Biochemist: A tyrosine on one strand of our target, a phage tail protein from Alteromonadales, meets a helix, a loop and a strand of an 89-residue minibinder.

The target is: MAKINHANYMMQLGTYKFSVSTAAFQKMQFNTQYRWKTLDTQTDQATPVQQFVGVGKQELELEGTIFPQLVKDGLKQLDKMRAEAAKGEPLTLTYVEESGKSSPSVGRVLDKWVITDINETRTLFLNDGIPREIQFTMKLSRYDGNEGA

The binder starts as: SYSWQDVQKDIGELFIIKAAKRGIDISDNTVTQVIDPEGITVSFKGDEVFIPNDSSEKDLREILADHKDYVSDELFDKAIRALFSFLRQ

A model of the two together, with the target as the first chain:
């Protein structure tokens, strides 16, 4: 039985790889605004009153979990994400298909994004005061070169 | 294959056009797509559709059959092909 290669990572943002060996991704939520001009008319001639103006705000939210006891430098994983964010550069988002079973997994490129917020919640403390679970969320805006999101 | 932005645009248009033709206010026209290990959920103004990762093209046409009624065949076929191509990557 051929093994698929998704075990290396599930998602990559810039140089940071989200995987079970770093930070497991739970979901990606894309919010896309589609600008449509709606015309105010007293009588409609059956022609649509909407006109597409363009794509507006594009946001992405990532949710994931770190199990510090299971990964190298587990307590520092969010610091690595913050270091990527601090560069202030657009980051390429690549997603490896969760159920891919064919020959070598091919990452799907999901455009470039800029990190705007990182939030973390530490839970499951033991007697040593070390959390055994870190939940994180990250907010990003799509990079389009001249205007940002 | 199609870029993610192409897929988002083509699928989002189905939801926005359906909402507009049903008289729903689209001035706040943010379409949400959620990708998780099981598939893609698309949501707009209470209209929500779940698309499993292993959907065939026939499955996609059935899942989005209600949206087909509000758009041209060309726009619908384009969205289905874009989505199917993305799922097969």
């Amino acid at each position: 039985m051929a093994k698929i290669n998704h075990a290396n990572y599930m998602m990559q943002l810039g140089t940071y790889k989200f995987s079970v060996s770093t930070a497991a991704f739970q979901k990606m939520q894309f919010n896309t605004q589609y600008r449509w001009k709606t015309l105010d008319t007293q009588t409609d001639q059956a022609t649509p009153v909407q006109q597409f103006v363009g794509v507006g705000k594009q946001e992405l939210e990532l949710e994931g979990t770190i199990f510090p006891q299971l990964v190298k430098d587990g307590l520092k994983q969010l610091d690595k994400m913050r270091a990527e964010a601090a560069k202030g550069e657009p980051l390429t988002l690549t997603y490896v298909e969760e159920s891919g079973k064919s020959s070598p997994s091919v990452g799907r490129v999901l455009d470039k994004w800029v990190i705007t917020d990182i939030n973390e919640t530490r839970t499951l403390f033991l007697n040593d005061g070390i959390p055994r679970e870190i939940q994180f969320t990250m907010k990003l805006s799509r990079y389009d070169g001249n205007e940002g999101a | 294959s199609y870029s993610w932005q192409d897929v988002q645009k083509d699928i989002g248009e189905l939801f926005i056009i359906k909402a507009a033709k049903r008289g729903i206010d689209i001035s706040d026209n943010t379409v949400t797509q959620v990708i998780d290990p099981e598939g893609i959920t698309v949501s707009f103004k209470g209209d929500e559709v779940f698309i499993p990762n292993d959907s065939s093209e026939k499955d996609l046409r059935e899942i989005l059959a209600d949206h087909k009624d509000y758009v041209s065949d060309e726009l619908f076929d384009k969205a289905i092909r874009a989505l199917f191509s993305f799922l097969r990557q």

Structural biologist: That is target Tyr34. The binder's first strand and preceding loop pair with the target backbone from Met28 to Tyr34, while its first and third helices add contacts. All structures and binding effects here are computed, not measured.

Biochemist: Binder Gln33 shares a backbone hydrogen bond with target Phe30. Does the Gln33Phe variant bind more tightly?

Structural biologist: Yes, tighter binding is predicted, and it becomes the working design. The backbone bond stays. Binder Glu13 replaces Ile26 against target Trp36, and binder Asp36 leaves target Lys27. A ring may suit the aromatic surroundings, but no new contact of Phe33 explains the gain.

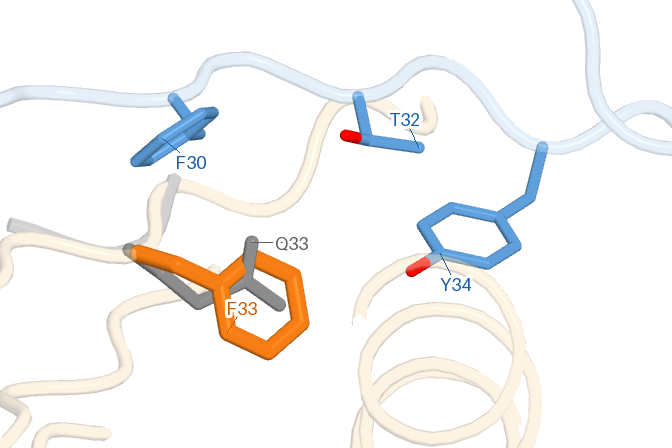
Gln33Phe is shown with the old side chain gray, the new one orange, and target Phe30, Thr32 and Tyr34 blue. In every panel, a dashed line is a polar contact in that particular model; a bond that most other predictions lack is treated as absent in the text.

Biochemist: Binder Lys9 touches target Phe52, Glu13 target Trp36, and Val34 target Lys27 and Gln29. Do Lys9Arg, Glu13Asp and Val34Leu reduce affinity?

Structural biologist: Yes, predicted affinity falls sharply. The binder cannot be placed reliably, so no contacts explain why these conservative mutations cost so much together.

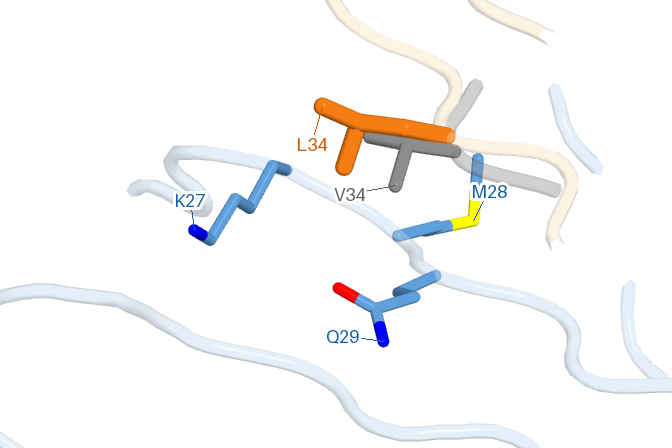
Val34Leu appears with target Lys27, Met28 and Gln29.

Biochemist: Binder Gln8 hydrogen-bonds to target Thr32 and Tyr34, Thr30 meets target Asn31, and Phe86 rests against target Arg108 and Leu110. Should Gln8Tyr, Thr30His and Phe86Gln improve things?

Structural biologist: No, expect a steep decline, again without a dependable binding arrangement. Lost hydrophobic packing in the third helix or crowding by the new rings could contribute.

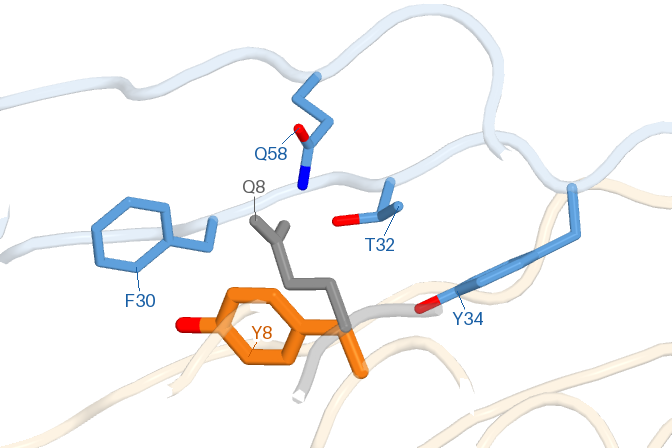
Gln8Tyr appears with target Phe30, Thr32, Tyr34 and Gln58.

Biochemist: What would you expect from Val34Glu, beside target Lys27 and Gln29, with His67Ala, in the second helix and without steady target contact?

Structural biologist: Expect weaker binding. Glu34 forms a salt bridge with target Lys27 but leaves Gln29, and binder Glu13 loses target Trp36. The charge pair may not repay the cost of displacing water, though His67Ala could matter too.

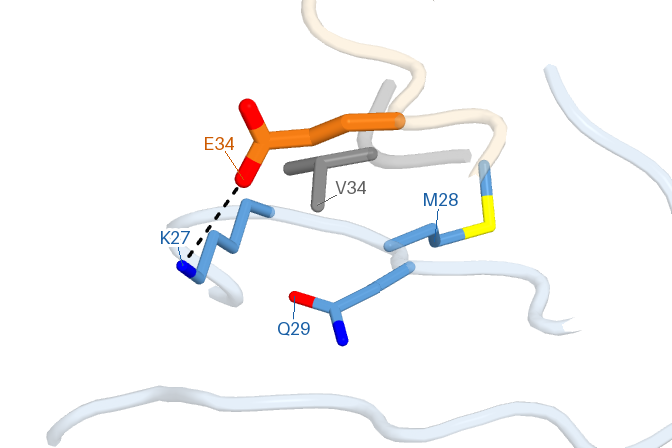
Val34Glu is drawn beside target Lys27, Met28 and Gln29.

Biochemist: In the binder's first helix, Lys9 touches target Phe52 and Glu13 target Trp36. How do Lys9Glu and Glu13Gln affect recognition?

Structural biologist: Predicted recognition improves, and both join the working design. Glu9 lies against target Phe52 and Val55, while Gln13 switches to Phe52. Their methylene groups may cover this hydrophobic patch better, but neither mutation earns the credit alone.

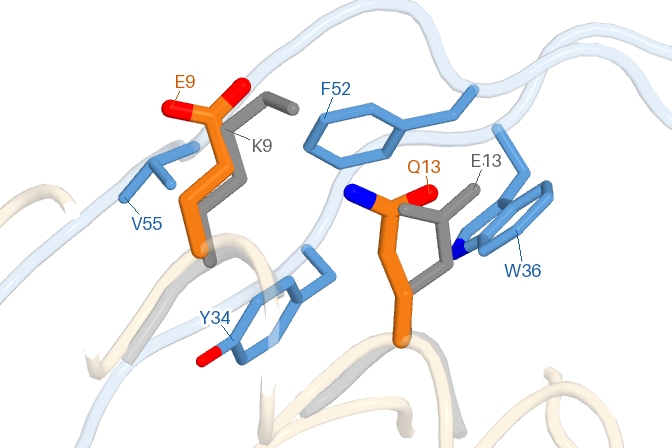
Lys9Glu and Glu13Gln appear with target Tyr34, Trp36, Phe52 and Val55.

Biochemist: Binder Gln13 now meets target Phe52, and Phe86 still covers target Arg108 and Leu110. Tell me plainly whether Gln13Asn with Phe86Trp helps or harms.

Structural biologist: It harms predicted binding. Both keep their partners, and Asn13 adds target Tyr34, so the contacts leave the loss unexplained. The shorter amide or larger ring may fit less comfortably.

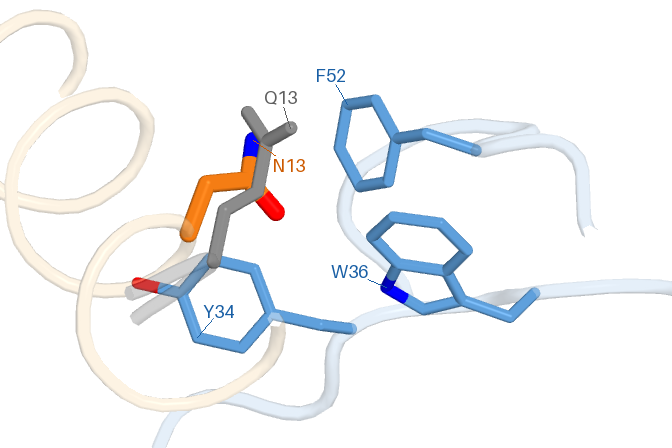
Gln13Asn is shown with target Tyr34, Trp36 and Phe52.

Biochemist: Binder Val31 pairs with the backbone of target Thr32 and leans on Tyr34. Does Val31Ile tighten binding?

Structural biologist: No, modelled binding is essentially unchanged, so valine stays. Isoleucine makes the same contacts, presumably because both are branched, hydrophobic residues suited to strands.

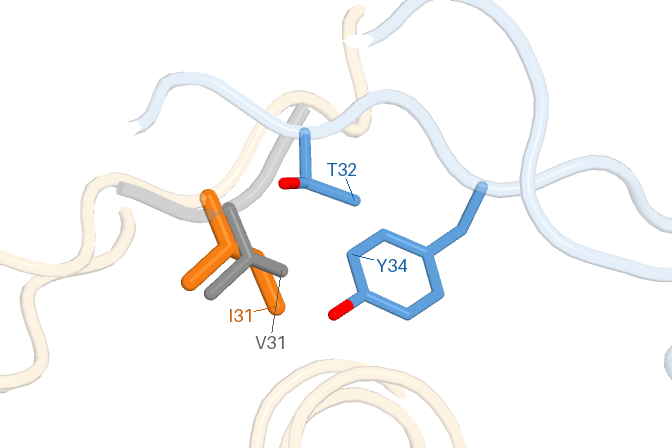
Val31Ile appears beside target Thr32 and Tyr34.

Biochemist: At the end of that strand, binder Asp36 and Pro37 only graze target Gln26 and Tyr95. Do Asp36Asn and Pro37Glu reduce affinity?

Structural biologist: Yes, computed affinity decreases, although the Asn36 backbone bonds to target Tyr95 and Glu37 reaches target Tyr9. Losing proline's rigidity may cost more than those contacts return.

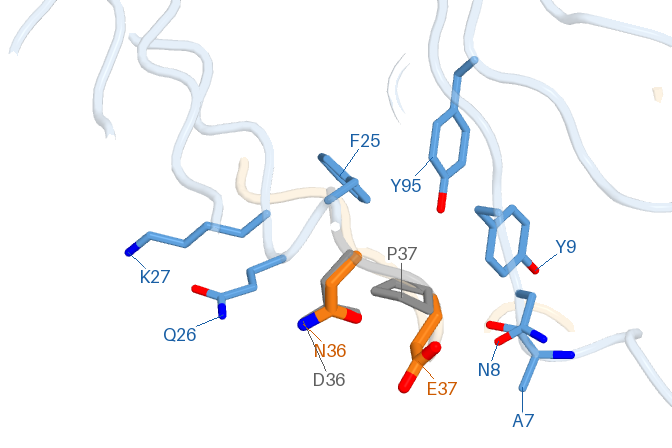
Asp36Asn and Pro37Glu appear with target Tyr9, Gln26 and Tyr95.

Biochemist: Binder Thr30 touches target Asn31 and Thr32, and Val34 target Lys27 and Gln29. Should we expect improvement from Thr30Arg with Val34Leu?

Structural biologist: No, expect a decline. Leu34 keeps both partners, but Arg30 loses target Asn31. Both mutations remove branching next to the backbone, which might make the pairing strand less stable.

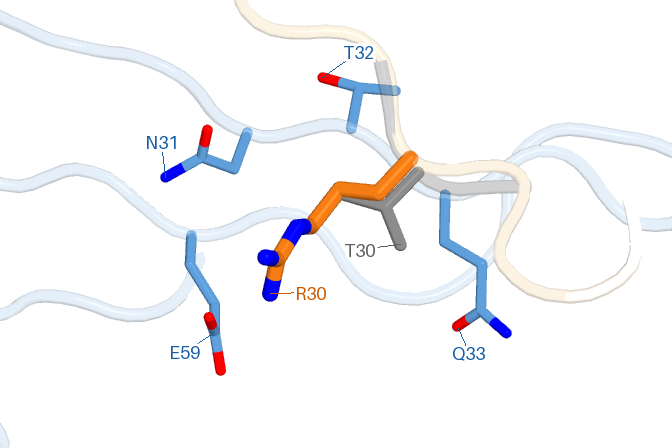
Thr30Arg is drawn with target Asn31, Thr32, Gln33 and Glu59.

Biochemist: Binder Asp28 sits in a loop with no lasting target contact. What would Asp28Asn do?

Structural biologist: Expect weaker binding. Asn28 finds no steady partner either, so contacts offer no explanation. Perhaps the charge helps shape the loop leading into the strand.

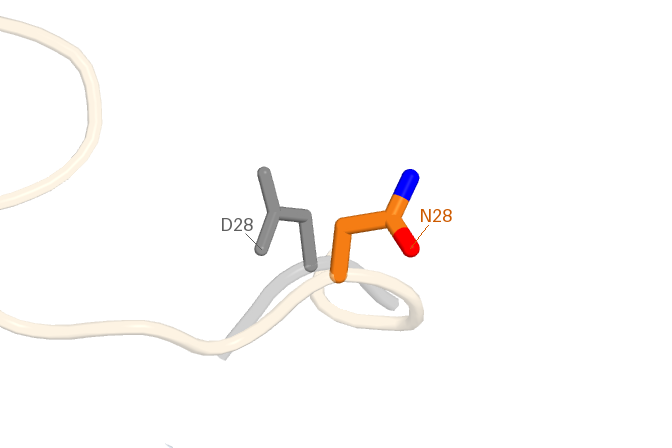
Asp28Asn is shown with no target residue near enough to draw.

Biochemist: Binder Gln8 bonds to target Thr32 and Tyr34, Phe33 pairs with target Phe30, and Pro37 brushes target Gln26 and Tyr95. How do Gln8Glu, Phe33Trp and Pro37Gly affect recognition?

Structural biologist: Predicted recognition suffers. Glu8 adds a hydrogen bond to target Gln58, Trp33 presses against target Phe30, and the Gly37 backbone bonds to target Tyr95. However, binder Gln5 loses target Gln58, and Thr30 loses target Thr32. Those losses or a floppier loop may outweigh the additions.

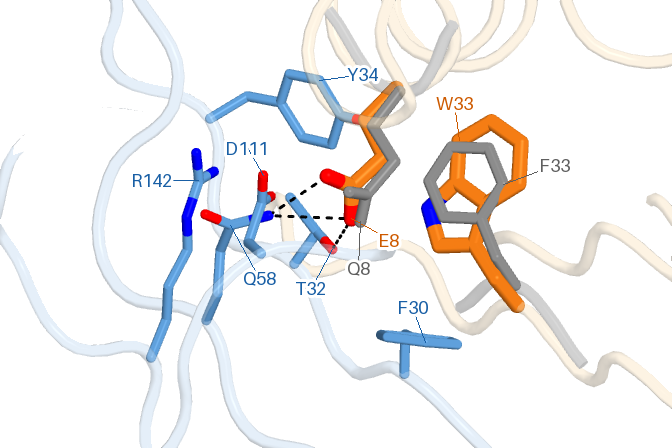
Gln8Glu and Phe33Trp appear with target Phe30, Thr32, Tyr34 and Gln58.

Biochemist: Binder Gln8 has those same bonds, and the Leu87 backbone bonds to target Arg108. Does Gln8Val with Leu87Phe help or harm?

Structural biologist: Neither, really, by prediction, so they are not kept. Val8 retains the backbone bond to target Tyr34 and nestles against Thr32 instead of bonding. Phe87 scarcely reaches target Arg108, while binder Gln5 gains packing against target Arg142. Packing may offset the lost hydrogen bonds.

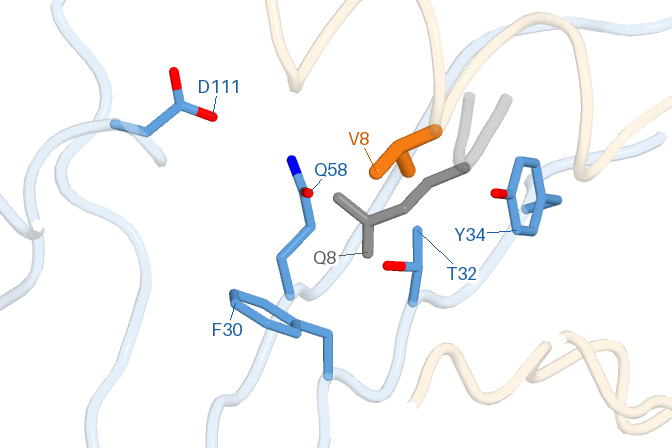
Gln8Val is shown with target Phe30, Thr32 and Tyr34.

Biochemist: Binder Phe33 pairs with target Phe30, and loop residue Asn53 skims target Glu97 and Arg108. Does the variant with Phe33Leu and Asn53Lys bind more tightly?

Structural biologist: No, predicted binding is far weaker. Leu33 keeps the backbone bond, and Lys53 has no stable target contact. The ring may matter, or a positive charge near target Arg108 may be unwelcome; this variant cannot separate them.

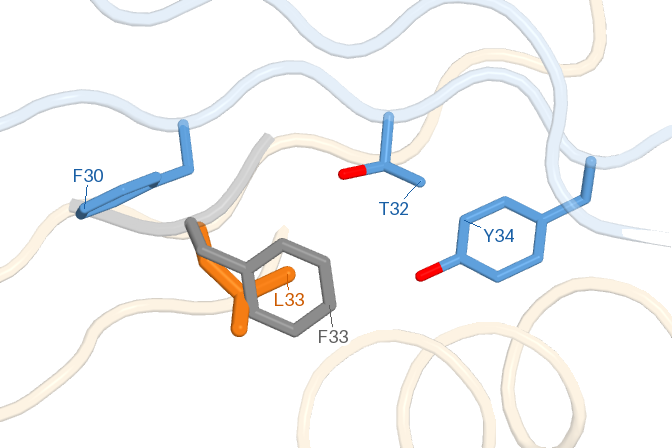
Phe33Leu appears beside target Phe30, Thr32 and Tyr34.

Biochemist: Binder Asp10 and Ala20, in the first helix, and Asp69, in the second, lack steady target contacts. Do Asp10Ala, Ala20Met and Asp69Pro reduce affinity?

Structural biologist: No, computed affinity increases, and all three enter the working design. Met20 reaches target Trp36 and Gln50, while the other two remain without partners. A long, flexible side chain settling on the tryptophan ring is a plausible cause, though no variant isolates it.

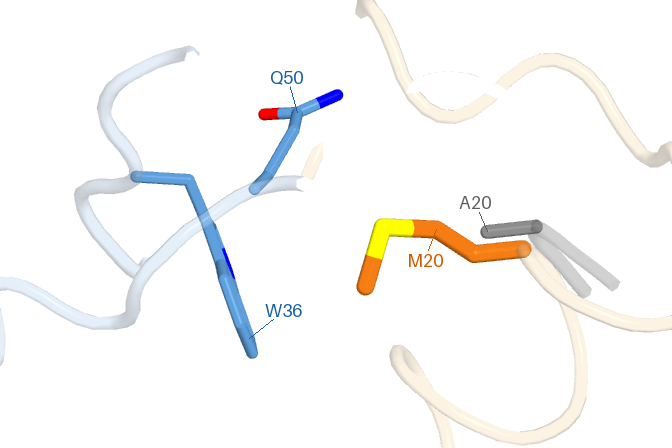
Ala20Met is drawn with target Trp36 and Gln50.

Biochemist: Binder Val34 still lies against target Lys27 and Gln29. Should Val34Gln improve the binder?

Structural biologist: No, expect no meaningful change, and valine stays. Gln34 only brushes target Met28 and Gln29, while binder Gln5 settles against target Arg142. Valine's packing and branching therefore seem dispensable here, which cautions against blaming the earlier declines on their loss.

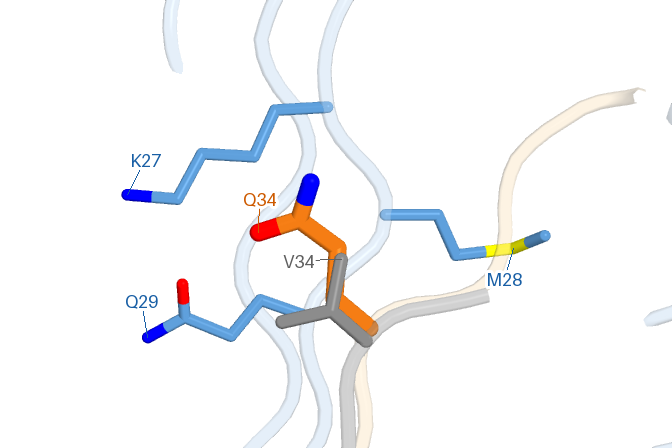
Val34Gln appears with target Lys27, Met28 and Gln29.

Biochemist: Binder Asn29 holds the backbone of target Tyr34 through both its backbone and its side chain. How does Asn29Met affect recognition?

Structural biologist: Modelled recognition looks essentially the same, so asparagine stays. Met29 keeps the backbone pairing and trades the side-chain bond for packing against target Tyr34 and Trp36. Binder Gln5 loses its bond to target Arg142, and Thr30 leaves target Thr32. Gains and losses may cancel.

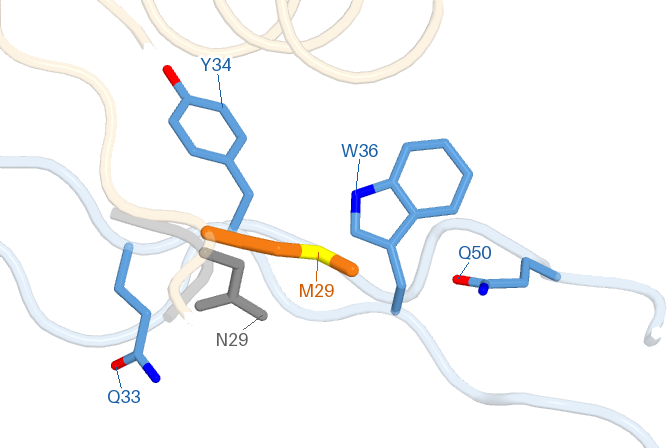
Asn29Met is shown with target Gln33, Tyr34, Trp36 and Gln50.

Biochemist: Binder Gly12 grazes target Tyr34, Asn29 bonds to it, and Pro37 skims target Tyr95. Do Gly12Phe, Asn29Leu and Pro37Leu help or harm?

Structural biologist: They greatly harm predicted binding. Phe12 meets target Tyr34, Leu29 makes the contacts methionine does, and Leu37 brushes target Phe25 and Gln26. Binder Asp36 and Gln89 pick up target Lys27 and Arg108, respectively, but Gln8 loses its bond to target Tyr34, and Glu9 leaves target Phe52 and Val55. Bulk replacing glycine may push the helix away, though losing proline could also contribute.

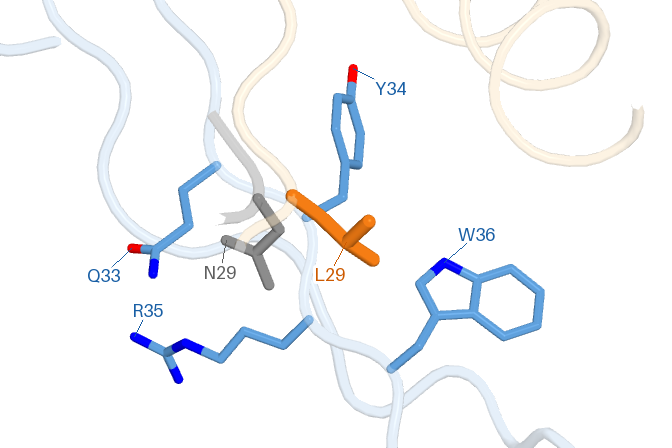
Asn29Leu appears with target Gln33, Tyr34, Arg35 and Trp36.

Biochemist: Which design comes out best?

Structural biologist: The one carrying Lys9Glu, Asp10Ala, Glu13Gln, Ala20Met, Gln33Phe and Asp69Pro. It is predicted to bind far better than the start, with a confidently modelled interface.

Its sequence is: SYSWQDVQEAIGQLFIIKAMKRGIDISDNTVTFVIDPEGITVSFKGDEVFIPNDSSEKDLREILADHKPYVSDELFDKAIRALFSFLRQ

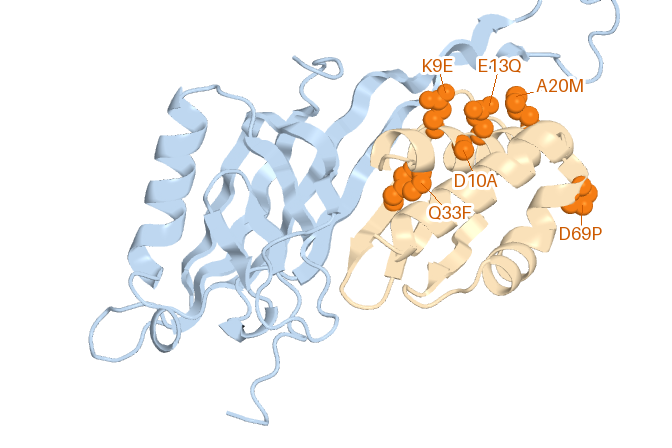
The final complex shows the target pale blue, the binder pale orange, and side chains differing from the start as orange spheres.

Biochemist: So what does this target want from a binder?

Structural biologist: The predictions favor backbone pairing through binder positions 29, 31, 33 and 35, with valine or isoleucine at 31 and phenylalanine at 33. Along the first helix, they favor Glu9 and Gln13 over target Phe52, and methionine at 20 reaching target Trp36, though these arrive in combinations. Hydrophobic binder residues Trp4, Ile35 and Phe86 cover the area around target Phe30 and Leu110, but none is varied alone.

Binder positions 8, 29 and 34 tolerate some substitution. The predictions favor keeping Asp28 and, less certainly, Thr30, Pro37 and Asn53, and avoiding bulk at Gly12. An added salt bridge or hydrogen bond is not reason enough to keep a mutation, since several variants gain one and still lose predicted affinity.